Q: An isoleucine on a short helix stands beside a strip of arginines and lysines in our target, a DUF3558 domain-containing protein from Actinokineospora.

The target sequence: MSTTATTPVAAIDPCEWLPDSVVRELEITTPARPKKLKAGASCRWRAEKPVIADSFSIDITYYQDRGLTDFKGDQPRTPVRVGQHEGFQTLDDSKTGCVVALGLTDTSSVDIYVLGGPESQWCATANTVANQVESKVP

The starting minibinder, 78 residues long: MKEYEFEYNGFEIEIVKFKDGYLVYIEAIDEDINLIFPIEQKKLNLDKLLSKLDELKGKKKSTKEIKKIFSEFKELLK

Here is the predicted structure of the unmutated complex.
Amino acid sequence: MSTTATTPVAAIDPCEWLPDSVVRELEITTPARPKKLKAGASCRWRAEKPVIADSFSIDITYYQDRGLTDFKGDQPRTPVRVGQHEGFQTLDDSKTGCVVALGLTDTSSVDIYVLGGPESQWCATANTVANQVESKVP
Amino acid sequence: MKEYEFEYNGFEIEIVKFKDGYLVYIEAIDEDINLIFPIEQKKLNLDKLLSKLDELKGKKKSTKEIKKIFSEFKELLK
């Protein structure tokens, strides 16, 4: 007898998306920290370096009800394509990091948000993470 | 490294001590927002930080307003 286990509407957990190899490569020092939002789910990692200037965090947020066109930010957007997903990269409005935003449906999206560390690495790290998690994104 | 982790006035606060100062993470979580504000500080004035967060208690917060407050924290705490 197969279970008639209900398929949850969205059992999405971004904490399961980041491969261990990427955690090691980026020298992430903290456990994944999950968060639930009304609009979706988020996960945060931190690379705490000996010097503040080198330390950064990565937030991956799945927005169930916010599409790419709903992104709230005033900085210039550069189109990107990650696998089959189109989106853009942009600095955050505080100029402390970079977001790679990927469209999933007209009303859902994923943000890969890298905060802190050397400015030259913000978007590079965000794109690296985006490429590594794209196959896990619904 | 010595760290503090607590919730204050609807904000989640983490403070991490480094050799060259502190890194303060302020996270404003509500139904529409998940924003994180890293603030680098050579010296930590916790009372000043908490006093500023008290000004926000009970106020409606838009994404733009929160980002503006973050900018004010960075300038105020330098």

How are the candidates judged?

A: None of these binders has been made or assayed; structures and binding effects alike are predictions. Each candidate mutates the baseline, the best design so far, and replaces it only by improving on it.

Q: Binder Val16, on strand 2, grazes target Glu48, while loop residue Asp20 rests against target Val51 and Ile52. Describe the change in predicted affinity from V16L/D20S.

A: Predicted affinity falls, and no reliable pose emerges. Losing the loop contact may matter, but the mutations cannot be separated.

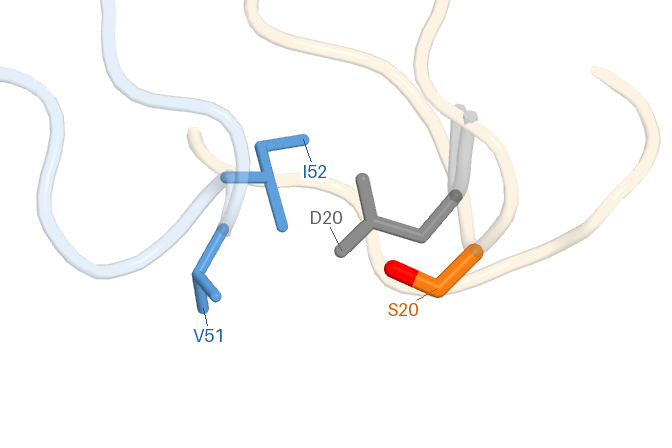
D20S near target Val51 and Ile52, with the old side chain gray, the new orange and target residues blue. Each close-up shows one of several predicted models, with close polar atoms joined by dashes; the text goes by what most predictions agree on, which may be fewer bonds.

Q: Binder Glu5, on strand 1, forms a salt bridge with target Arg33. Would E5I strengthen the grip?

A: Yes, predicted binding strengthens greatly, making this the baseline. Ile5 lies against Arg33, and binder Glu3 and Glu7 gain bridges to target Arg46 and Lys36, respectively. Arg33 already has other acidic partners, so covering its hydrocarbon stem may be worth more than another charge.

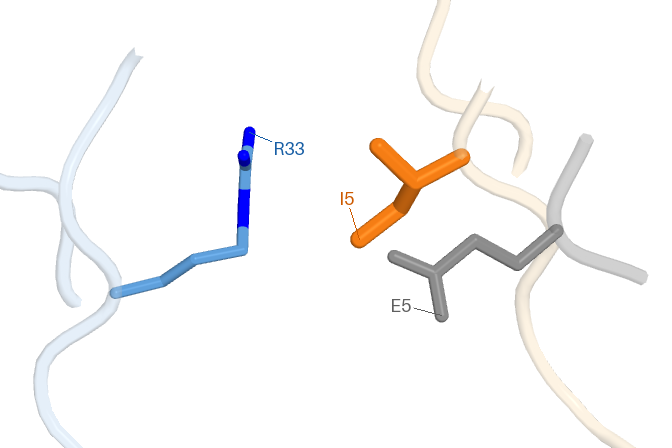
E5I beside target Arg33.

Q: Binder strand residues Phe18 and Leu23 both touch target Ile52, and Phe18 also meets target Ser55. Suppose someone swaps in F18I/L23A. Is that an upgrade?

A: No, a large predicted downgrade, without a dependable pose. The smaller side chains probably leave Ile52 poorly covered.

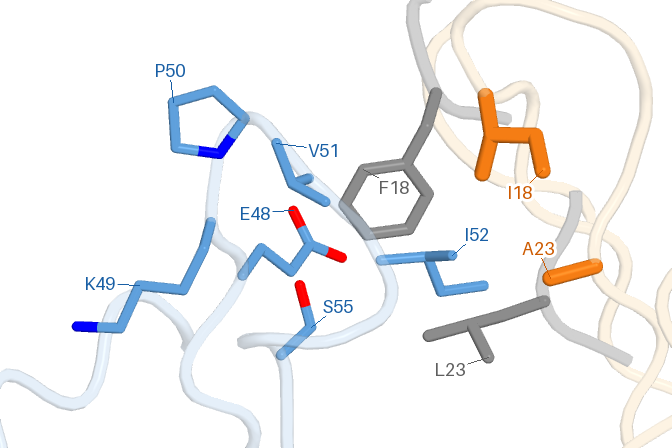
F18I/L23A near target Ile52 and Ser55.

Q: Binder loop residue Glu31 brushes target Leu37, and Ile36, on strand 4, contacts target Leu115. How does affinity change with E31P/I36K?

A: Predicted affinity rises, and both mutations are kept. Pro31 nestles against target Tyr63 and Arg66. Binder Lys36 bridges to target Asp59 while lying along target Tyr113 and Leu115. Either mutation could supply the gain, despite the like charge of target Lys35 nearby.

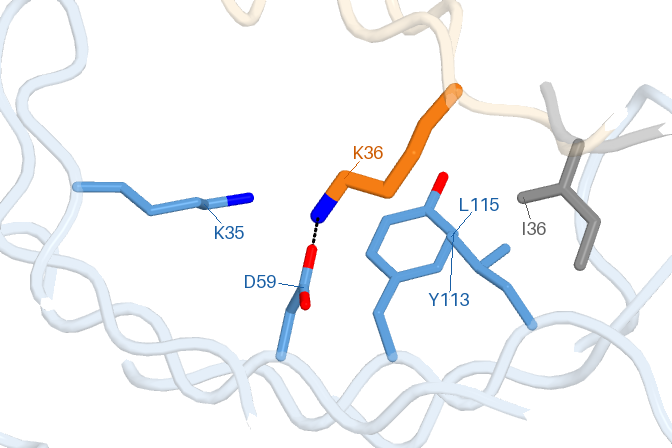
I36K among target Lys35, Asp59, Tyr113 and Leu115.

Q: On binder strand 3, Gly21 skims target Ile52 and Leu23 leans on it. Would G21F/L23W tighten binding?

A: No, the predicted grip weakens sharply, with no convincing pose. There may be too little room for two added aromatics.

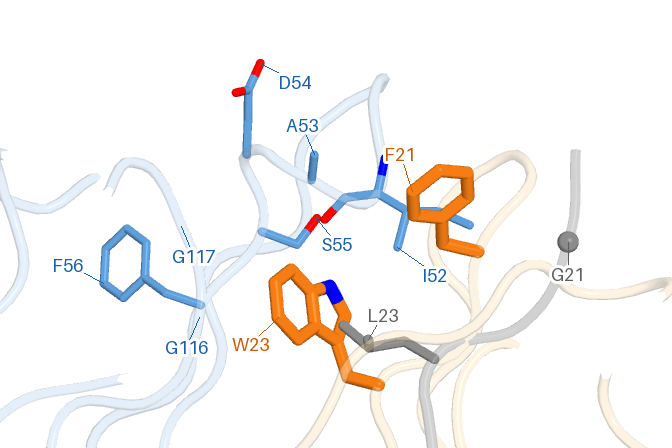
G21F/L23W near target Ile52, Ala53 and Phe56.

Q: Binder Glu7, on strand 1, now lacks a steady partner, while Glu14, on strand 2, bridges to target Arg33, Arg44 and Arg46. Is E7K/E14K an upgrade?

A: No, a steep predicted downgrade, and placement becomes uncertain. The arginine cluster probably repels binder Lys14.

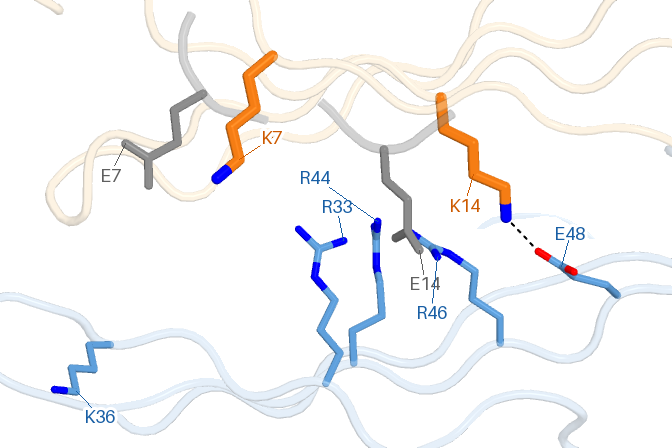
E7K/E14K near target Arg33, Lys36, Arg44 and Arg46.

Q: Binder Asp20 now only grazes target Ile52. Describe the effect of D20W.

A: Predicted affinity falls steeply, leaving no trustworthy pose. So faint a contact doesn't explain this; aspartate may instead help shape the loop.

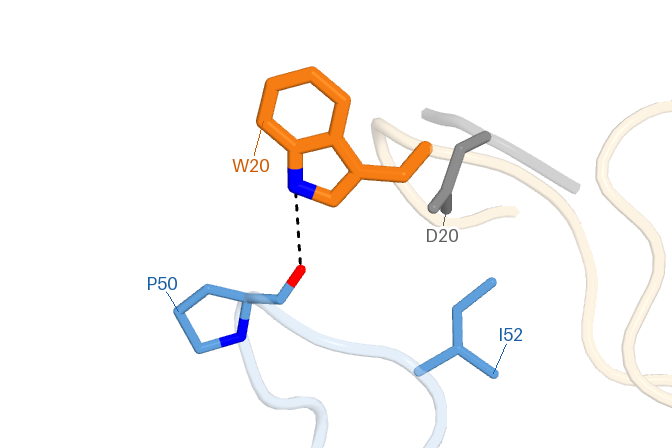
D20W beside target Pro50 and Ile52.

Q: Binder Glu27, on strand 3, bridges to target Lys35 and Arg44 but sits near target Asp59. Binder Phe70, on helix 2, has no lasting contact. Would E27Q/F70I strengthen the grip?

A: Yes, predicted binding strengthens, and this becomes the baseline. Gln27 hydrogen-bonds to Lys35, and Ile70 meets target Ser94. Relieving repulsion from Asp59 may help, as may the new helix contact.

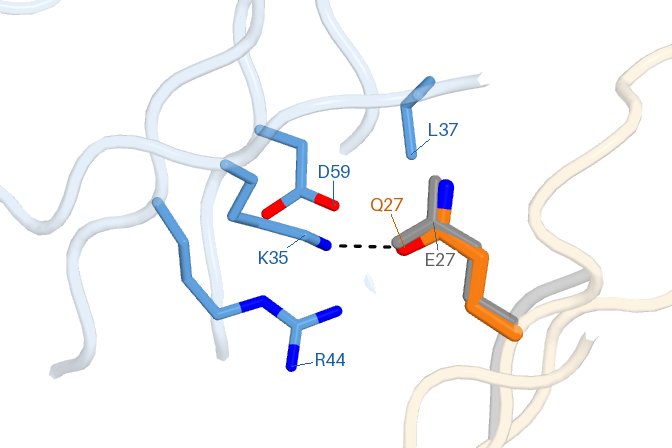
E27Q among target Lys35, Arg44 and Asp59.

Q: Binder Glu12, on strand 2, pairs with target Arg33 and Lys35. Binder loop residue Ile29 contacts target Leu37 and Lys38, sharing a backbone hydrogen bond with the latter. Would E12D/I29L be an upgrade?

A: No, a large predicted downgrade. Asp12 trades Lys35 for target Arg44, Leu29 hardly reaches Leu37, and binder Asp30 loses its bridge to Lys38. Side-chain length or branching seems to matter even when the chemistry is conserved.

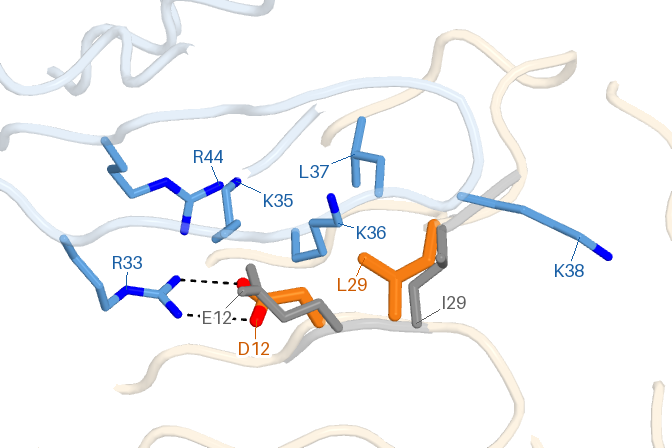
E12D/I29L near target Arg33, Lys35, Leu37 and Lys38.

Q: Binder Phe37, on strand 4, lightly touches target Ser94, Thr96 and Leu115. What does F37M do to affinity?

A: Predicted affinity falls. Met37 settles against Ser94, but binder Glu14 loses packing against target Arg46. The ring may help hold the binder's sheet in shape.

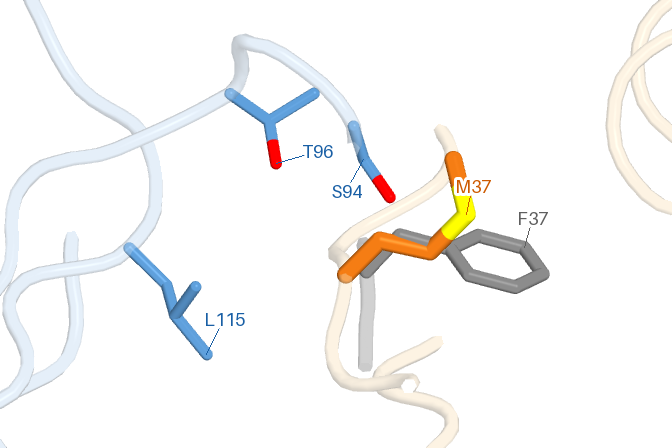
F37M near target Ser94, Thr96 and Leu115.

Q: Binder Glu3, on strand 1, pairs with target Arg46, and binder Lys36 with target Asp59. Would E3Y/K36L firm up binding?

A: No, the predicted grip weakens, and the pose shifts. Tyr3 finds no steady partner, while Leu36 keeps only the packing against target Tyr113 and Leu115. The lost salt bridges are the likely cost.

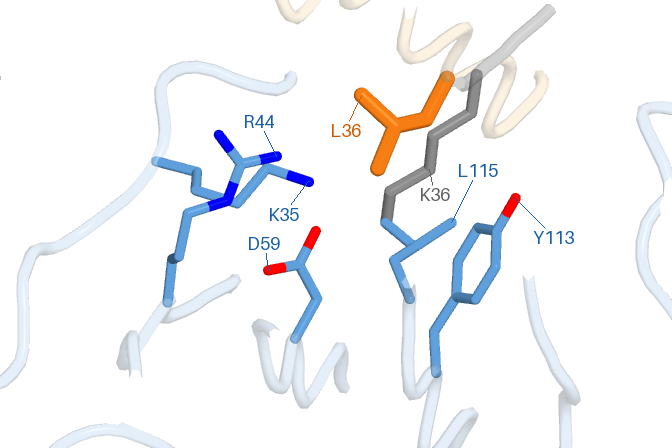
K36L near target Asp59, Tyr113 and Leu115.

Q: Binder Glu40, on strand 4, touches target Ile52, and Ile66, on helix 2, rests on target Asp93 and Ser94. Suppose E40Q/I66K goes in. An upgrade?

A: No, a predicted downgrade. In a shifted pose, Gln40 still touches Ile52 but Lys66 disengages, which suggests the helix mutation is responsible.

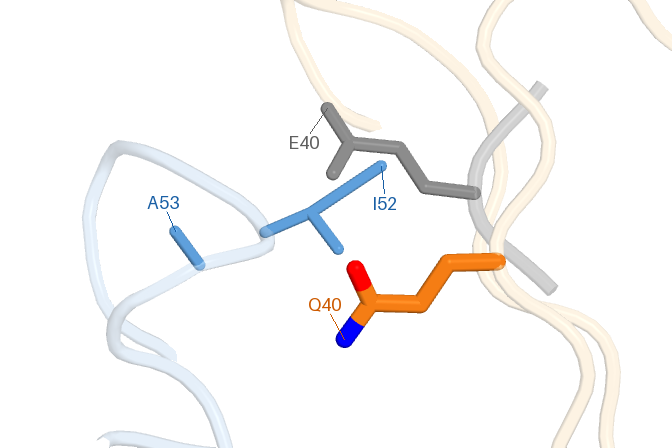
E40Q beside target Ile52 and Ala53.

Q: Binder Ile5 covers target Arg33, and Phe18 now contacts target Glu48 and Ile52. Describe the change with I5K/F18A.

A: Predicted affinity drops sharply, with no credible pose. Lys5 probably repels Arg33, while alanine removes the ring that covers Ile52.

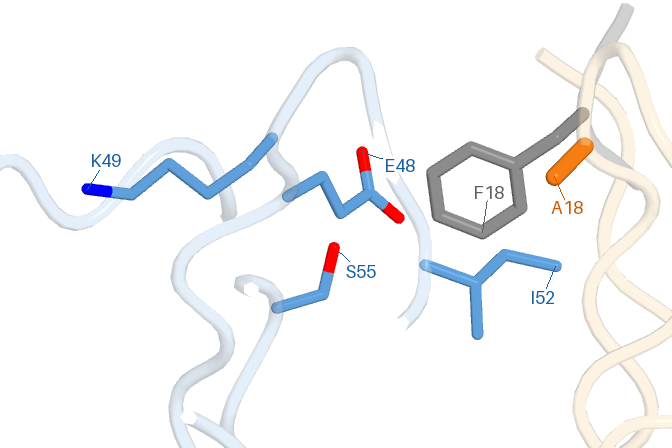
F18A near target Glu48 and Ile52.

Q: Binder Ile29 holds target Leu37 and Lys38, while binder Lys36 engages target Asp59, Tyr113 and Leu115. Would I29D/K36W strengthen the grip?

A: No, predicted binding is much weaker. Asp29 touches only Lys38, and Trp36 lies against target Thr96, Leu115 and Gly116. That apparently cannot replace the Leu37 contact and Asp59 bridge.

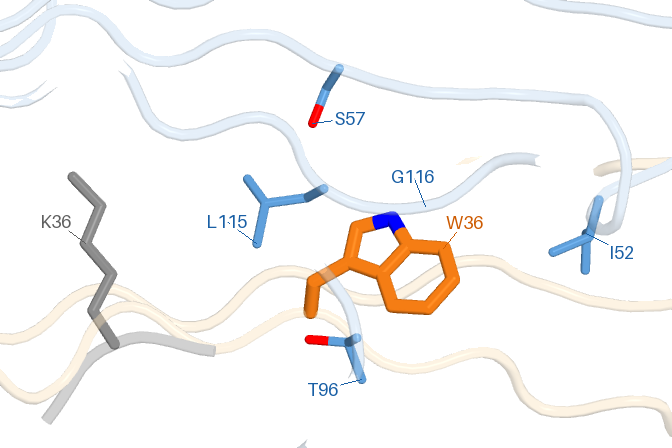
K36W near target Thr96, Leu115 and Gly116.

Q: Binder Pro31 sits against target Tyr63 and Arg66, and Thr63, on helix 2, hydrogen-bonds to target Gln75. Is P31E/T63K an upgrade?

A: No, a major predicted downgrade. The pose moves, with binder Lys63 reaching target Lys72 and Asp93, and Glu31 merely brushing target Leu37. Losing proline's packing plausibly contributes.

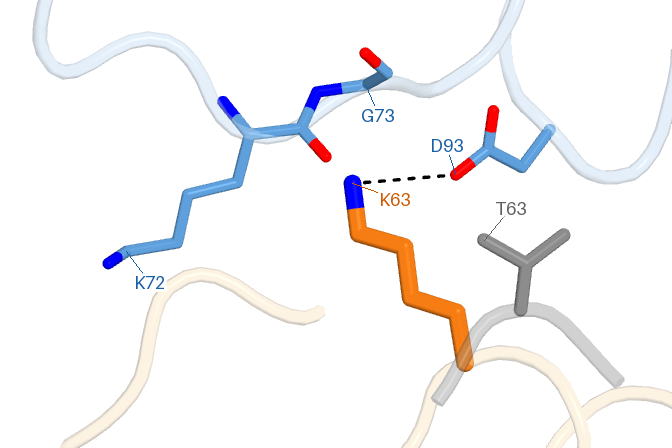
T63K near target Lys72, Gly73 and Asp93.

Q: Binder Tyr25, on strand 3, spans target Arg44, Arg46, Ser57 and Leu115. Binder loop residue Asn34 touches target Lys72 and hydrogen-bonds to target Asp93. How does Y25E/N34Y affect affinity?

A: Predicted affinity falls a long way. Glu25 bridges to both arginines and Tyr34 finds target Phe71, Asp111 and Tyr113, but the pose shifts and binder Ile29 and Pro31 lose contacts. The new interactions may come at that loop's expense.

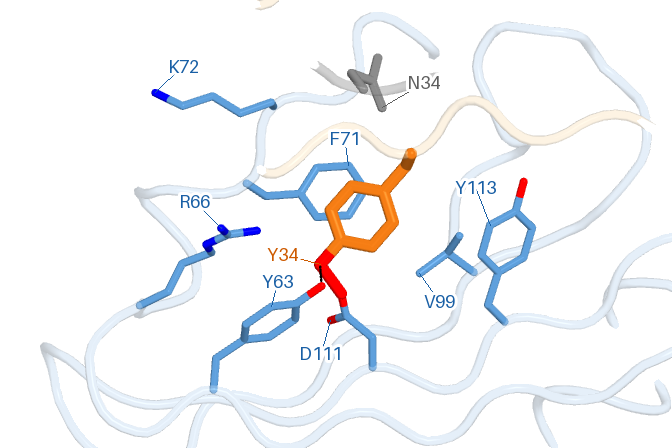
N34Y near target Phe71, Lys72, Asp111 and Tyr113.

Q: Binder Ile66 lies against target Asp93 and Ser94. Would I66Y improve the grip?

A: No, predicted binding weakens. Tyr66 makes no steady contact, and binder Lys36 loses a backbone hydrogen bond to Ser94. Like lysine, tyrosine seems to fit here less well than compact isoleucine.

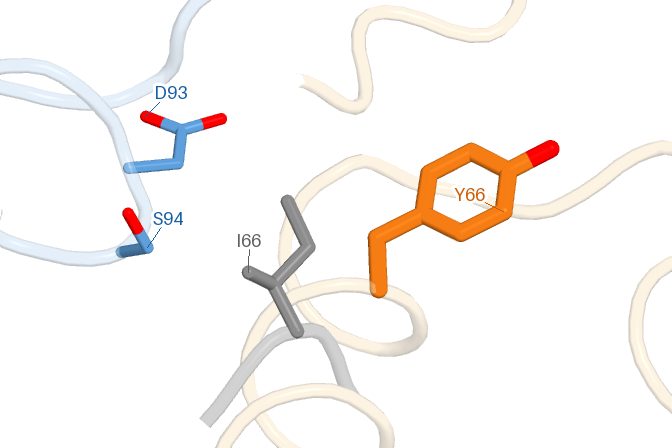
I66Y beside target Asp93 and Ser94.

Q: Which design is best overall?

A: The one carrying E5I/E27Q/E31P/I36K/F70I. It is predicted to bind far better than the start, with a confidently modelled interface.

Its sequence: MKEYIFEYNGFEIEIVKFKDGYLVYIQAIDPDINLKFPIEQKKLNLDKLLSKLDELKGKKKSTKEIKKIISEFKELLK

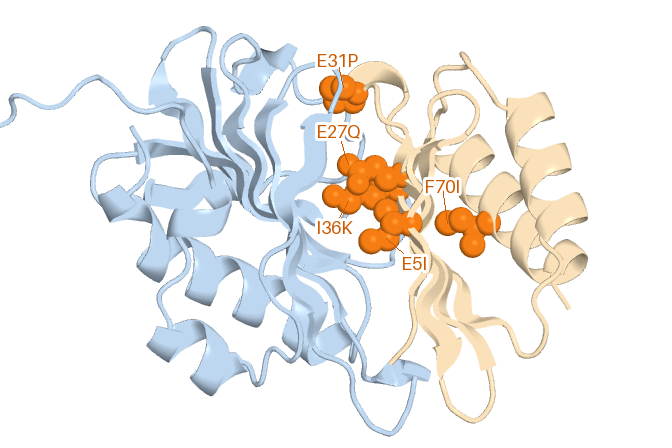
The final complex, with the target pale blue, the binder pale orange and mutated side chains as orange spheres.

Q: What does this target want from a binder?

A: The predictions favor glutamates at binder positions 3, 12 and 14 facing the target's basic strands, with hydrophobic Ile5 against target Arg33. They also favor binder Phe18 and Leu23 around target Ile52, Tyr25 across the sheet, Ile29 and Pro31 in the loop, and compact Ile66 and Ile70 against target Ser94. Near target Asp59, they prefer neutral Gln27 and positive Lys36 on the binder. Among the gains only E5I stands alone, so most of these preferences rest on paired mutations.

They disfavor lysines facing the arginine cluster, shrinking or crowding the side chains around target Ile52, and trading established packing for extra charge or bulk.